Side-chain substitutions in a minibinder against HxsD

The starting design was a 71-residue minibinder that laid two helices against the His-Xaa-Ser system protein HxsD from Mucilaginibacter sp. OK283. All structures and binding outcomes here were computed, and none was checked by experiment.

Target: MNKEEKIYELSGIVLRYLTKKITENLRRLYMDVDFQENNIILTAYFETEPSCIELDLLDDIVTNSMVAIADFSVEARVKLFEDFRYDEKHDDLIFAFFDETEYDYDL

Starting binder: MVTKKQVKKQYNLVKKLFRKLNRFIRKKEEKGGLSEEDKKIVEEKIEKTYKASDTFLEKMKELKEQRKKQQ

A model of the two together, with the target as the first chain:
Amino acid sequence: MNKEEKIYELSGIVLRYLTKKITENLRRLYMDVDFQENNIILTAYFETEPSCIELDLLDDIVTNSMVAIADFSVEARVKLFEDFRYDEKHDDLIFAFFDETEYDYDL
Amino acid sequence: MVTKKQVKKQYNLVKKLFRKLNRFIRKKEEKGGLSEEDKKIVEEKIEKTYKASDTFLEKMKELKEQRKKQQ
């Protein structure tokens, strides 16, 4: 399995653990994979400084993902969306609060 | 035979369903919260998302098996 396909597999696993862990304050969740160290970095961009509850929810995502992905360590990084640059490169965009180019249609 | 294109399409479907679920919840929270009927709809959307996720992981497993046979 090549790196791109492995990234999709890992992203798909992490995505399962986002259910009920997302508040309106979370703007984006990125995933990056370090295949040399077998480490997954989840970068969470919040609109405002995350609360203790929001940090606990993010830690739940990390912990549950690490249990499910036995061969990789998982860590989170917290950033403010005001520091986000649209030219950033990441392996996958797992979650976005709003995507201007993608419209929700059916609920 | 599972293709790379099918796997990517299924992954994008899972992400789309997850975004729709969260949008539904946010809209209801804006309007005073989830009713008991809304909670049932949320559980149905969660189930739909998990089914799509299971299908994705099955396709990934099949792709891995196909690659092993080519080894």

The binder's first helix ran along the target's Y8 to L18 helix and reached the strand and loop beyond target D92. Its second helix faced target residues from M1 to K20. Each variant was made from the best design so far, called the parent.

The first substitution was S53->A, at a serine in the second helix that hydrogen bonded to target R16 and lay against it. Versus the parent, it was predicted to bind far worse. No reliable pose emerged, but alanine lacks the hydroxyl, so the lost hydrogen bond is the likely cause.

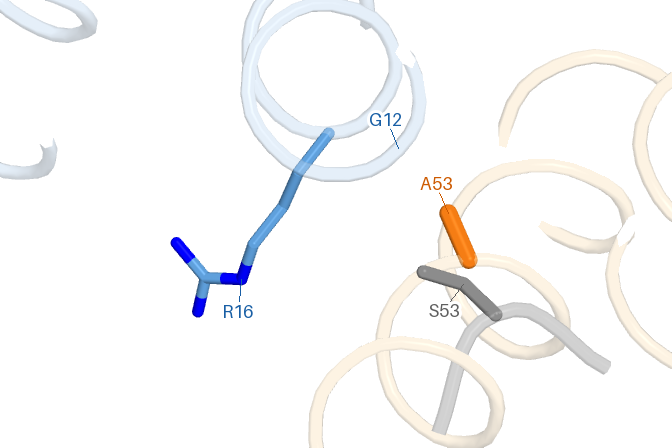
S53->A beside target G12 and R16, with the old side chain gray, the new one orange and target residues blue. Dashes in these pictures mark polar contacts in a single prediction; the text counts only contacts that most of the models share.

K8->V and V14->A changed first-helix residues that touched target Y8 and L15, respectively. The result was a looser predicted binder than the parent, with an uncertain pose. Both side chains got shorter and may have lost reach, though this variant could not separate their effects.

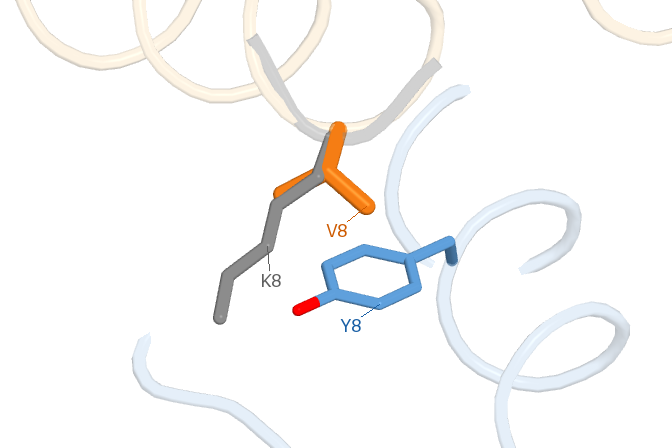
K8->V beside target Y8.

N22->F replaced an asparagine that only grazed target I22 and F95. Predicted affinity held about steady, and the parent stayed. The ring settled against both residues, but binder K16 lost target Y105 and binder E29 came near the like-charged target E24, possibly cancelling the gain.

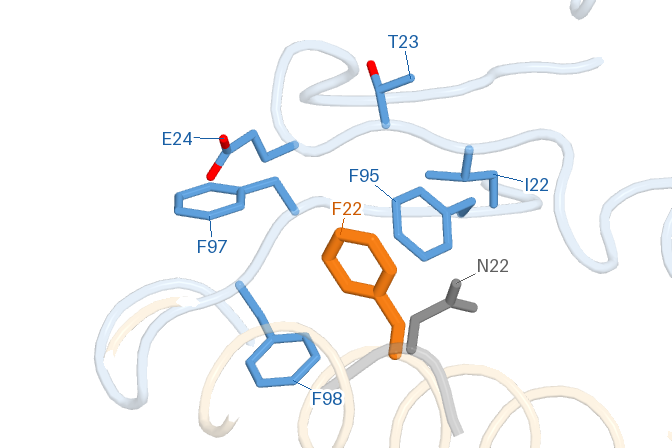
N22->F with target I22, F95 and F97.

F18->K, R19->M and L63->I came together. F18 had nestled among target L15, L18, T19, I22 and F95, R19 had formed a salt bridge with target E102, and L63 had touched target E5. The variant was predicted to bind far worse and could not be placed reliably. A charge in that greasy patch is the obvious suspect, although it was never tested alone.

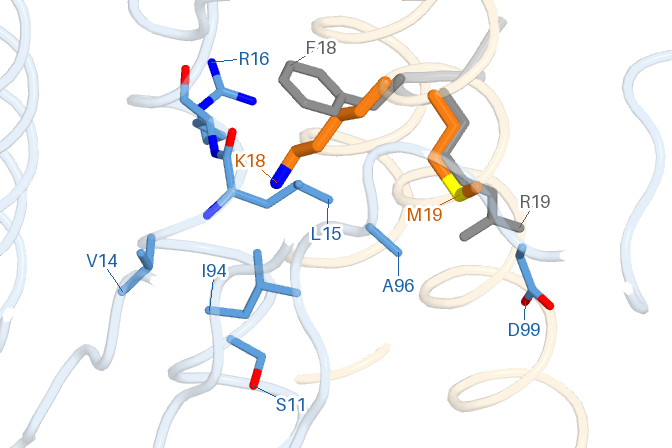
F18->K and R19->M laid onto the parent's pose, near target L15, R16, I94 and A96.

K8->R, R19->K and K64->R swapped basic residues that contacted target Y8, E102, and M1 and E9, respectively. This gave a weaker predicted binder with no dependable pose. Every charge was conserved, so side-chain shape or reach presumably mattered somewhere.

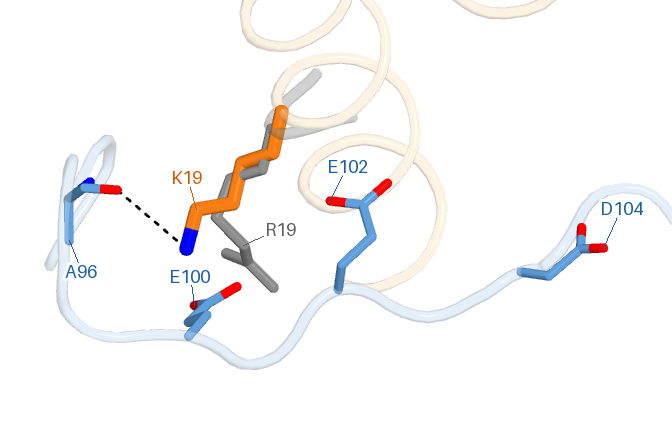
R19->K with target A96, E102 and D104.

K15->L removed a lysine that paired with target D92, hydrogen bonded to the backbone of target L93 and lay on target I94. Computed affinity fell sharply, and the pose became uncertain. Leucine can make neither polar interaction, which probably explains the drop.

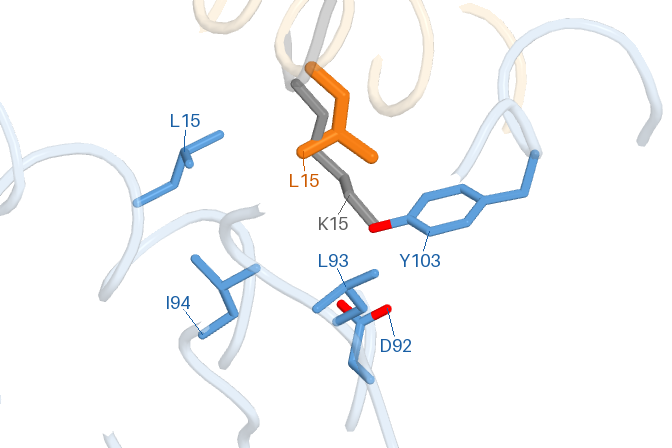
K15->L with target D92, L93 and I94.

R26->D reversed the charge of a first-helix residue resting on target E24 and F97. It was predicted to bind about as well as the parent, which was retained. The aspartate lost F97 and sat near the like-charged E24, while binder F18 traded target L18 and I22 for R16. The contacts do not explain why this cost so little.

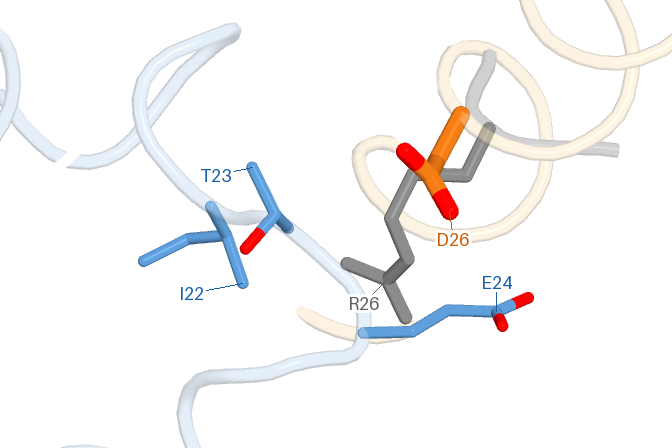
R26->D near target I22, T23 and E24, with the old binder laid onto the new pose.

R19->K returned alongside Y50->E. R19 had paired with target E102, while Y50 lay on target R16 and hydrogen bonded to its backbone. The modelled binder was looser than the parent and lacked a trustworthy pose. Losing the ring may have hurt, but so may the shorter reach of lysine.

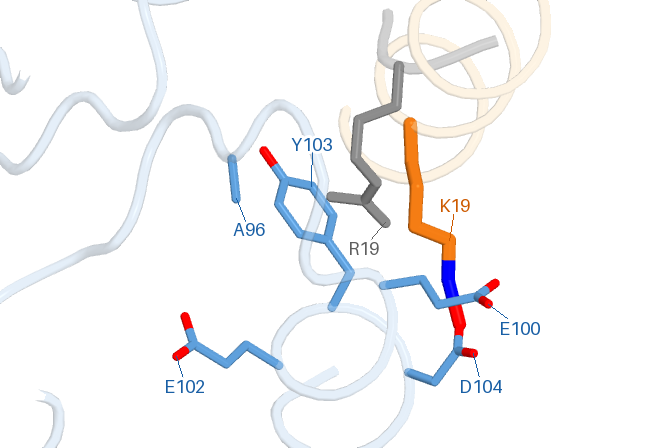
R19->K with target E102, Y103 and D104.

I46->L altered a second-helix contact with target T19. Predicted affinity fell. With no clear pose to inspect, the reason for this sensitivity to an isomer remained unknown.

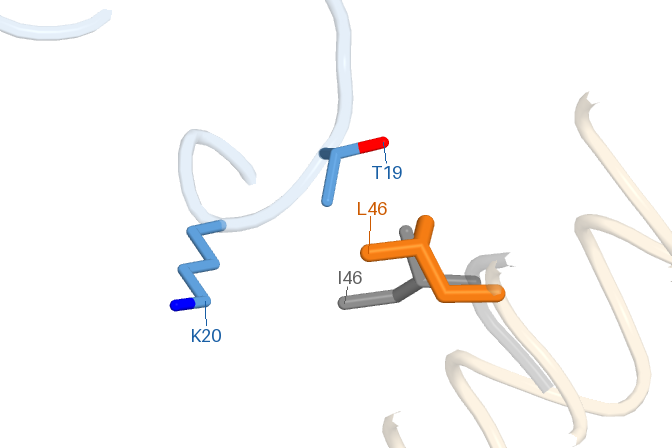
I46->L beside target T19 and K20.

R26->H revisited the arginine on target E24 and F97. It was predicted to bind better and became the parent. Histidine hydrogen bonded to E24, binder N22 reached target F97, and binder Y50 gained packing and a hydrogen bond with target T19. A compact hydrogen-bond donor seemed to suit this spot better than long arginine or acidic aspartate.

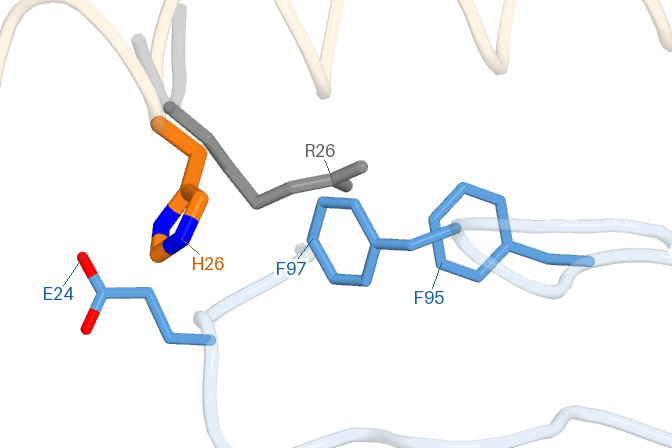
R26->H with target E24, F95 and F97.

K16->L, N22->M and I46->Y were then combined. The old residues touched, respectively, target Y105, the target's I22, F95 and F97 cluster, and target T19. The result was a tighter predicted binder, and all three were carried forward. Binder L16 just brushed target L107, M22 kept the cluster and Y46 kept T19, while the salt bridges from binder R19 and E43 to target E102 and K20 disappeared. Flexible, nonpolar methionine plausibly fitted the cluster well, but no single substitution can take the credit.

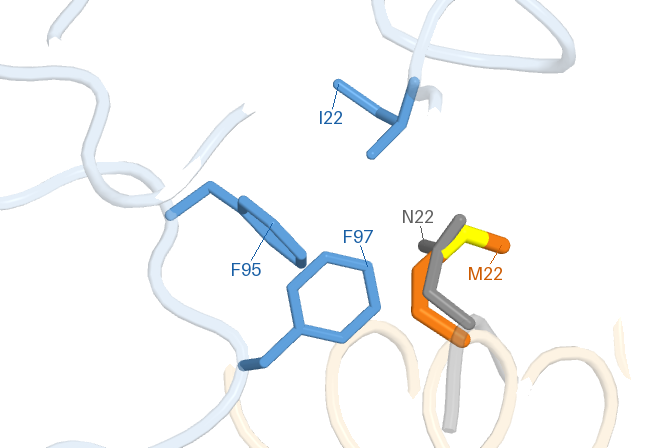
N22->M with target I22, F95 and F97.

R67->L took away the second helix's salt bridge to target E5. Computed affinity barely moved, and the parent was kept. Leucine leaned on target M1 instead, and binder K4 paired with E5, perhaps compensating.

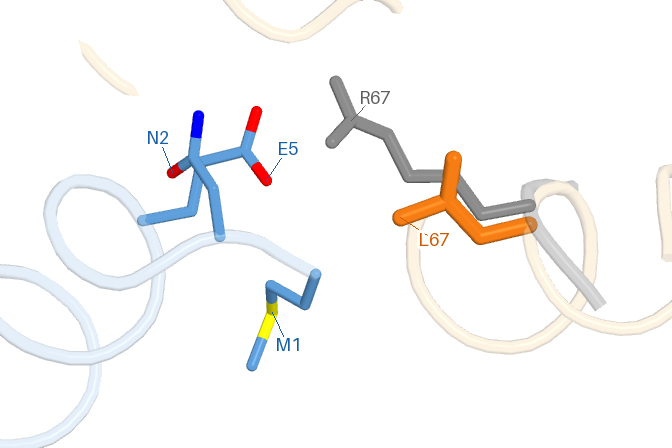
R67->L with target M1, N2 and E5.

D54->F, F56->Y and R67->H changed residues that made a salt bridge to target R16, packing against target Y8, E9 and G12, and a salt bridge to target E5, respectively. The variant was predicted to bind far worse, without a credible pose. Since R67 had tolerated leucine, the lost R16 partner or the added hydroxyl at 56 seemed likelier causes.

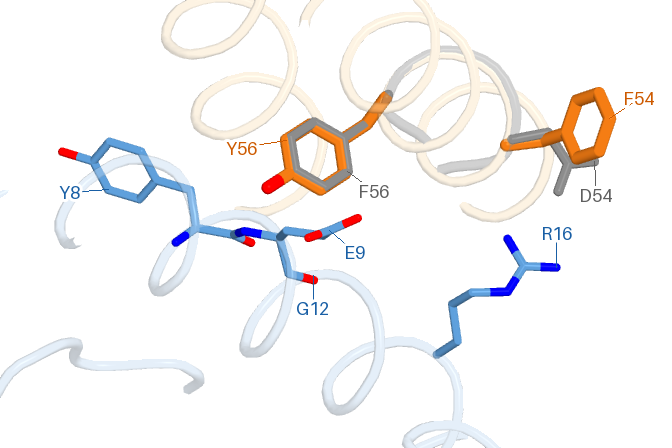
F56->Y and D54->F laid onto the parent's pose, with target Y8, E9, G12 and R16.

V14->A was now tried alone, at the valine touching target L15. It made a looser predicted binder than the parent. Alanine hardly reached L15, suggesting that this small hydrophobic contact mattered, in keeping with the earlier pair that included it.

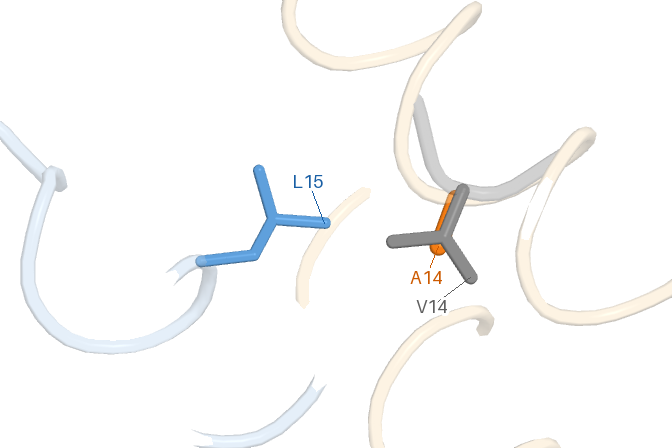
V14->A beside target L15.

Y46->D and S53->D replaced the residues contacting target T19 and R16, respectively. Predicted affinity dropped steeply, and the binder found no convincing placement. Aspartate beside arginine looks attractive, but it may not have fitted where serine did, and the ring at 46 was lost too.

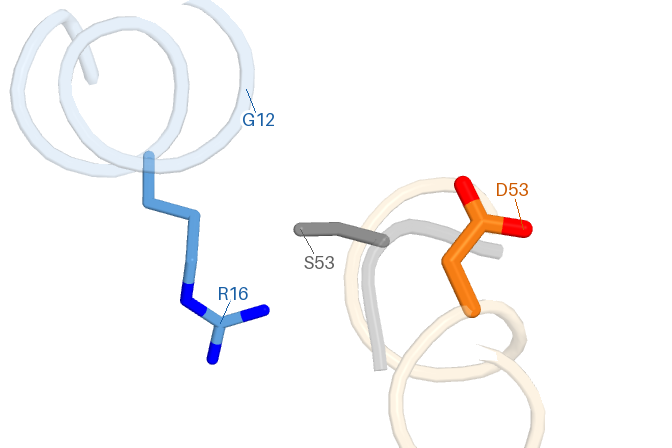
S53->D laid onto the parent's pose, with target G12 and R16.

K4->F changed a lysine near the start of the first helix that lay against target E5. It was predicted to bind better than the parent and was kept. The ring spread across target E4, E5 and Y8, although binder F56 lost target Y8 and E9. Covering the tyrosine and the glutamates' carbon chains apparently outweighed having a complementary charge.

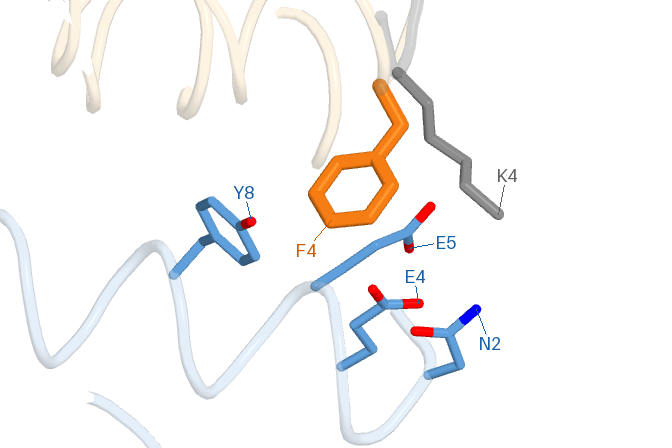
K4->F with target E4, E5 and Y8.

N12->R and L57->F replaced residues touching target Y103 and R16, respectively. The resulting binder was predicted to be tighter than the parent, and both were kept. Binder R12 only skimmed target Y8, whereas F57 covered target G12, I13 and R16, and binder R19 gained the backbone of target A96 and the side of F97. A ring filling the space above glycine is a plausible explanation, though it was not isolated.

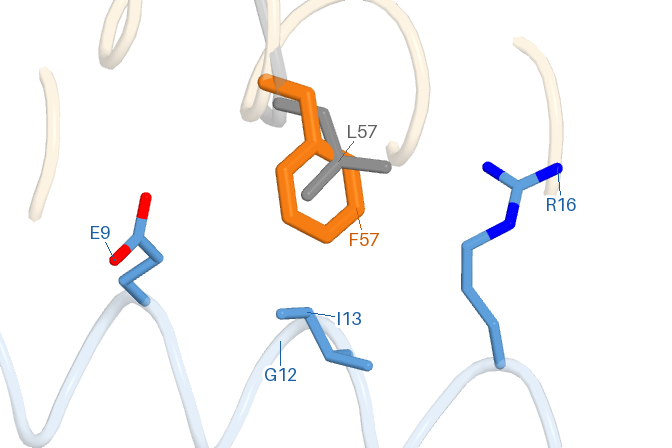
L57->F with target G12, I13 and R16.

That variant was the overall best, with a confidently modelled interface and far better predicted binding than the start. It carried K4->F, N12->R, K16->L, N22->M, R26->H, I46->Y and L57->F.

Final binder: MVTFKQVKKQYRLVKLLFRKLMRFIHKKEEKGGLSEEDKKIVEEKYEKTYKASDTFFEKMKELKEQRKKQQ

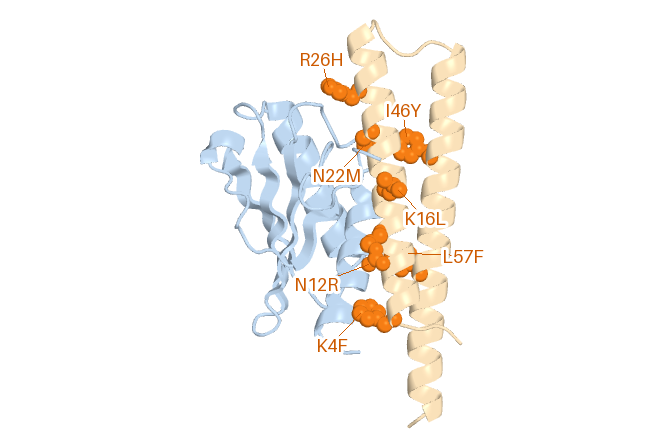
The final complex, with the target pale blue, the binder pale orange and side chains that differ from the start as orange spheres.

Against this target, the predictions favor precise polar anchors surrounded by nonpolar packing. Single substitutions supported lysine at binder position 15 for target D92 and L93, serine at 53 for target R16, valine at 14 for target L15, histidine at 26 for target E24, and phenylalanine at 4 for target E4, E5 and Y8. Evidence from combined substitutions pointed less firmly to F18 and M22 on the target's hydrophobic patch around I22 and F95, Y46 and Y50 on target T19, F56 and F57 over target G12, and D54 and R19 opposite target R16 and E102. Position 67 looked more forgiving. The predictions argue against stripping the polar groups from 15 or 53, shrinking 14, putting a charge at 18, or assuming that a conservative swap such as I46->L is harmless.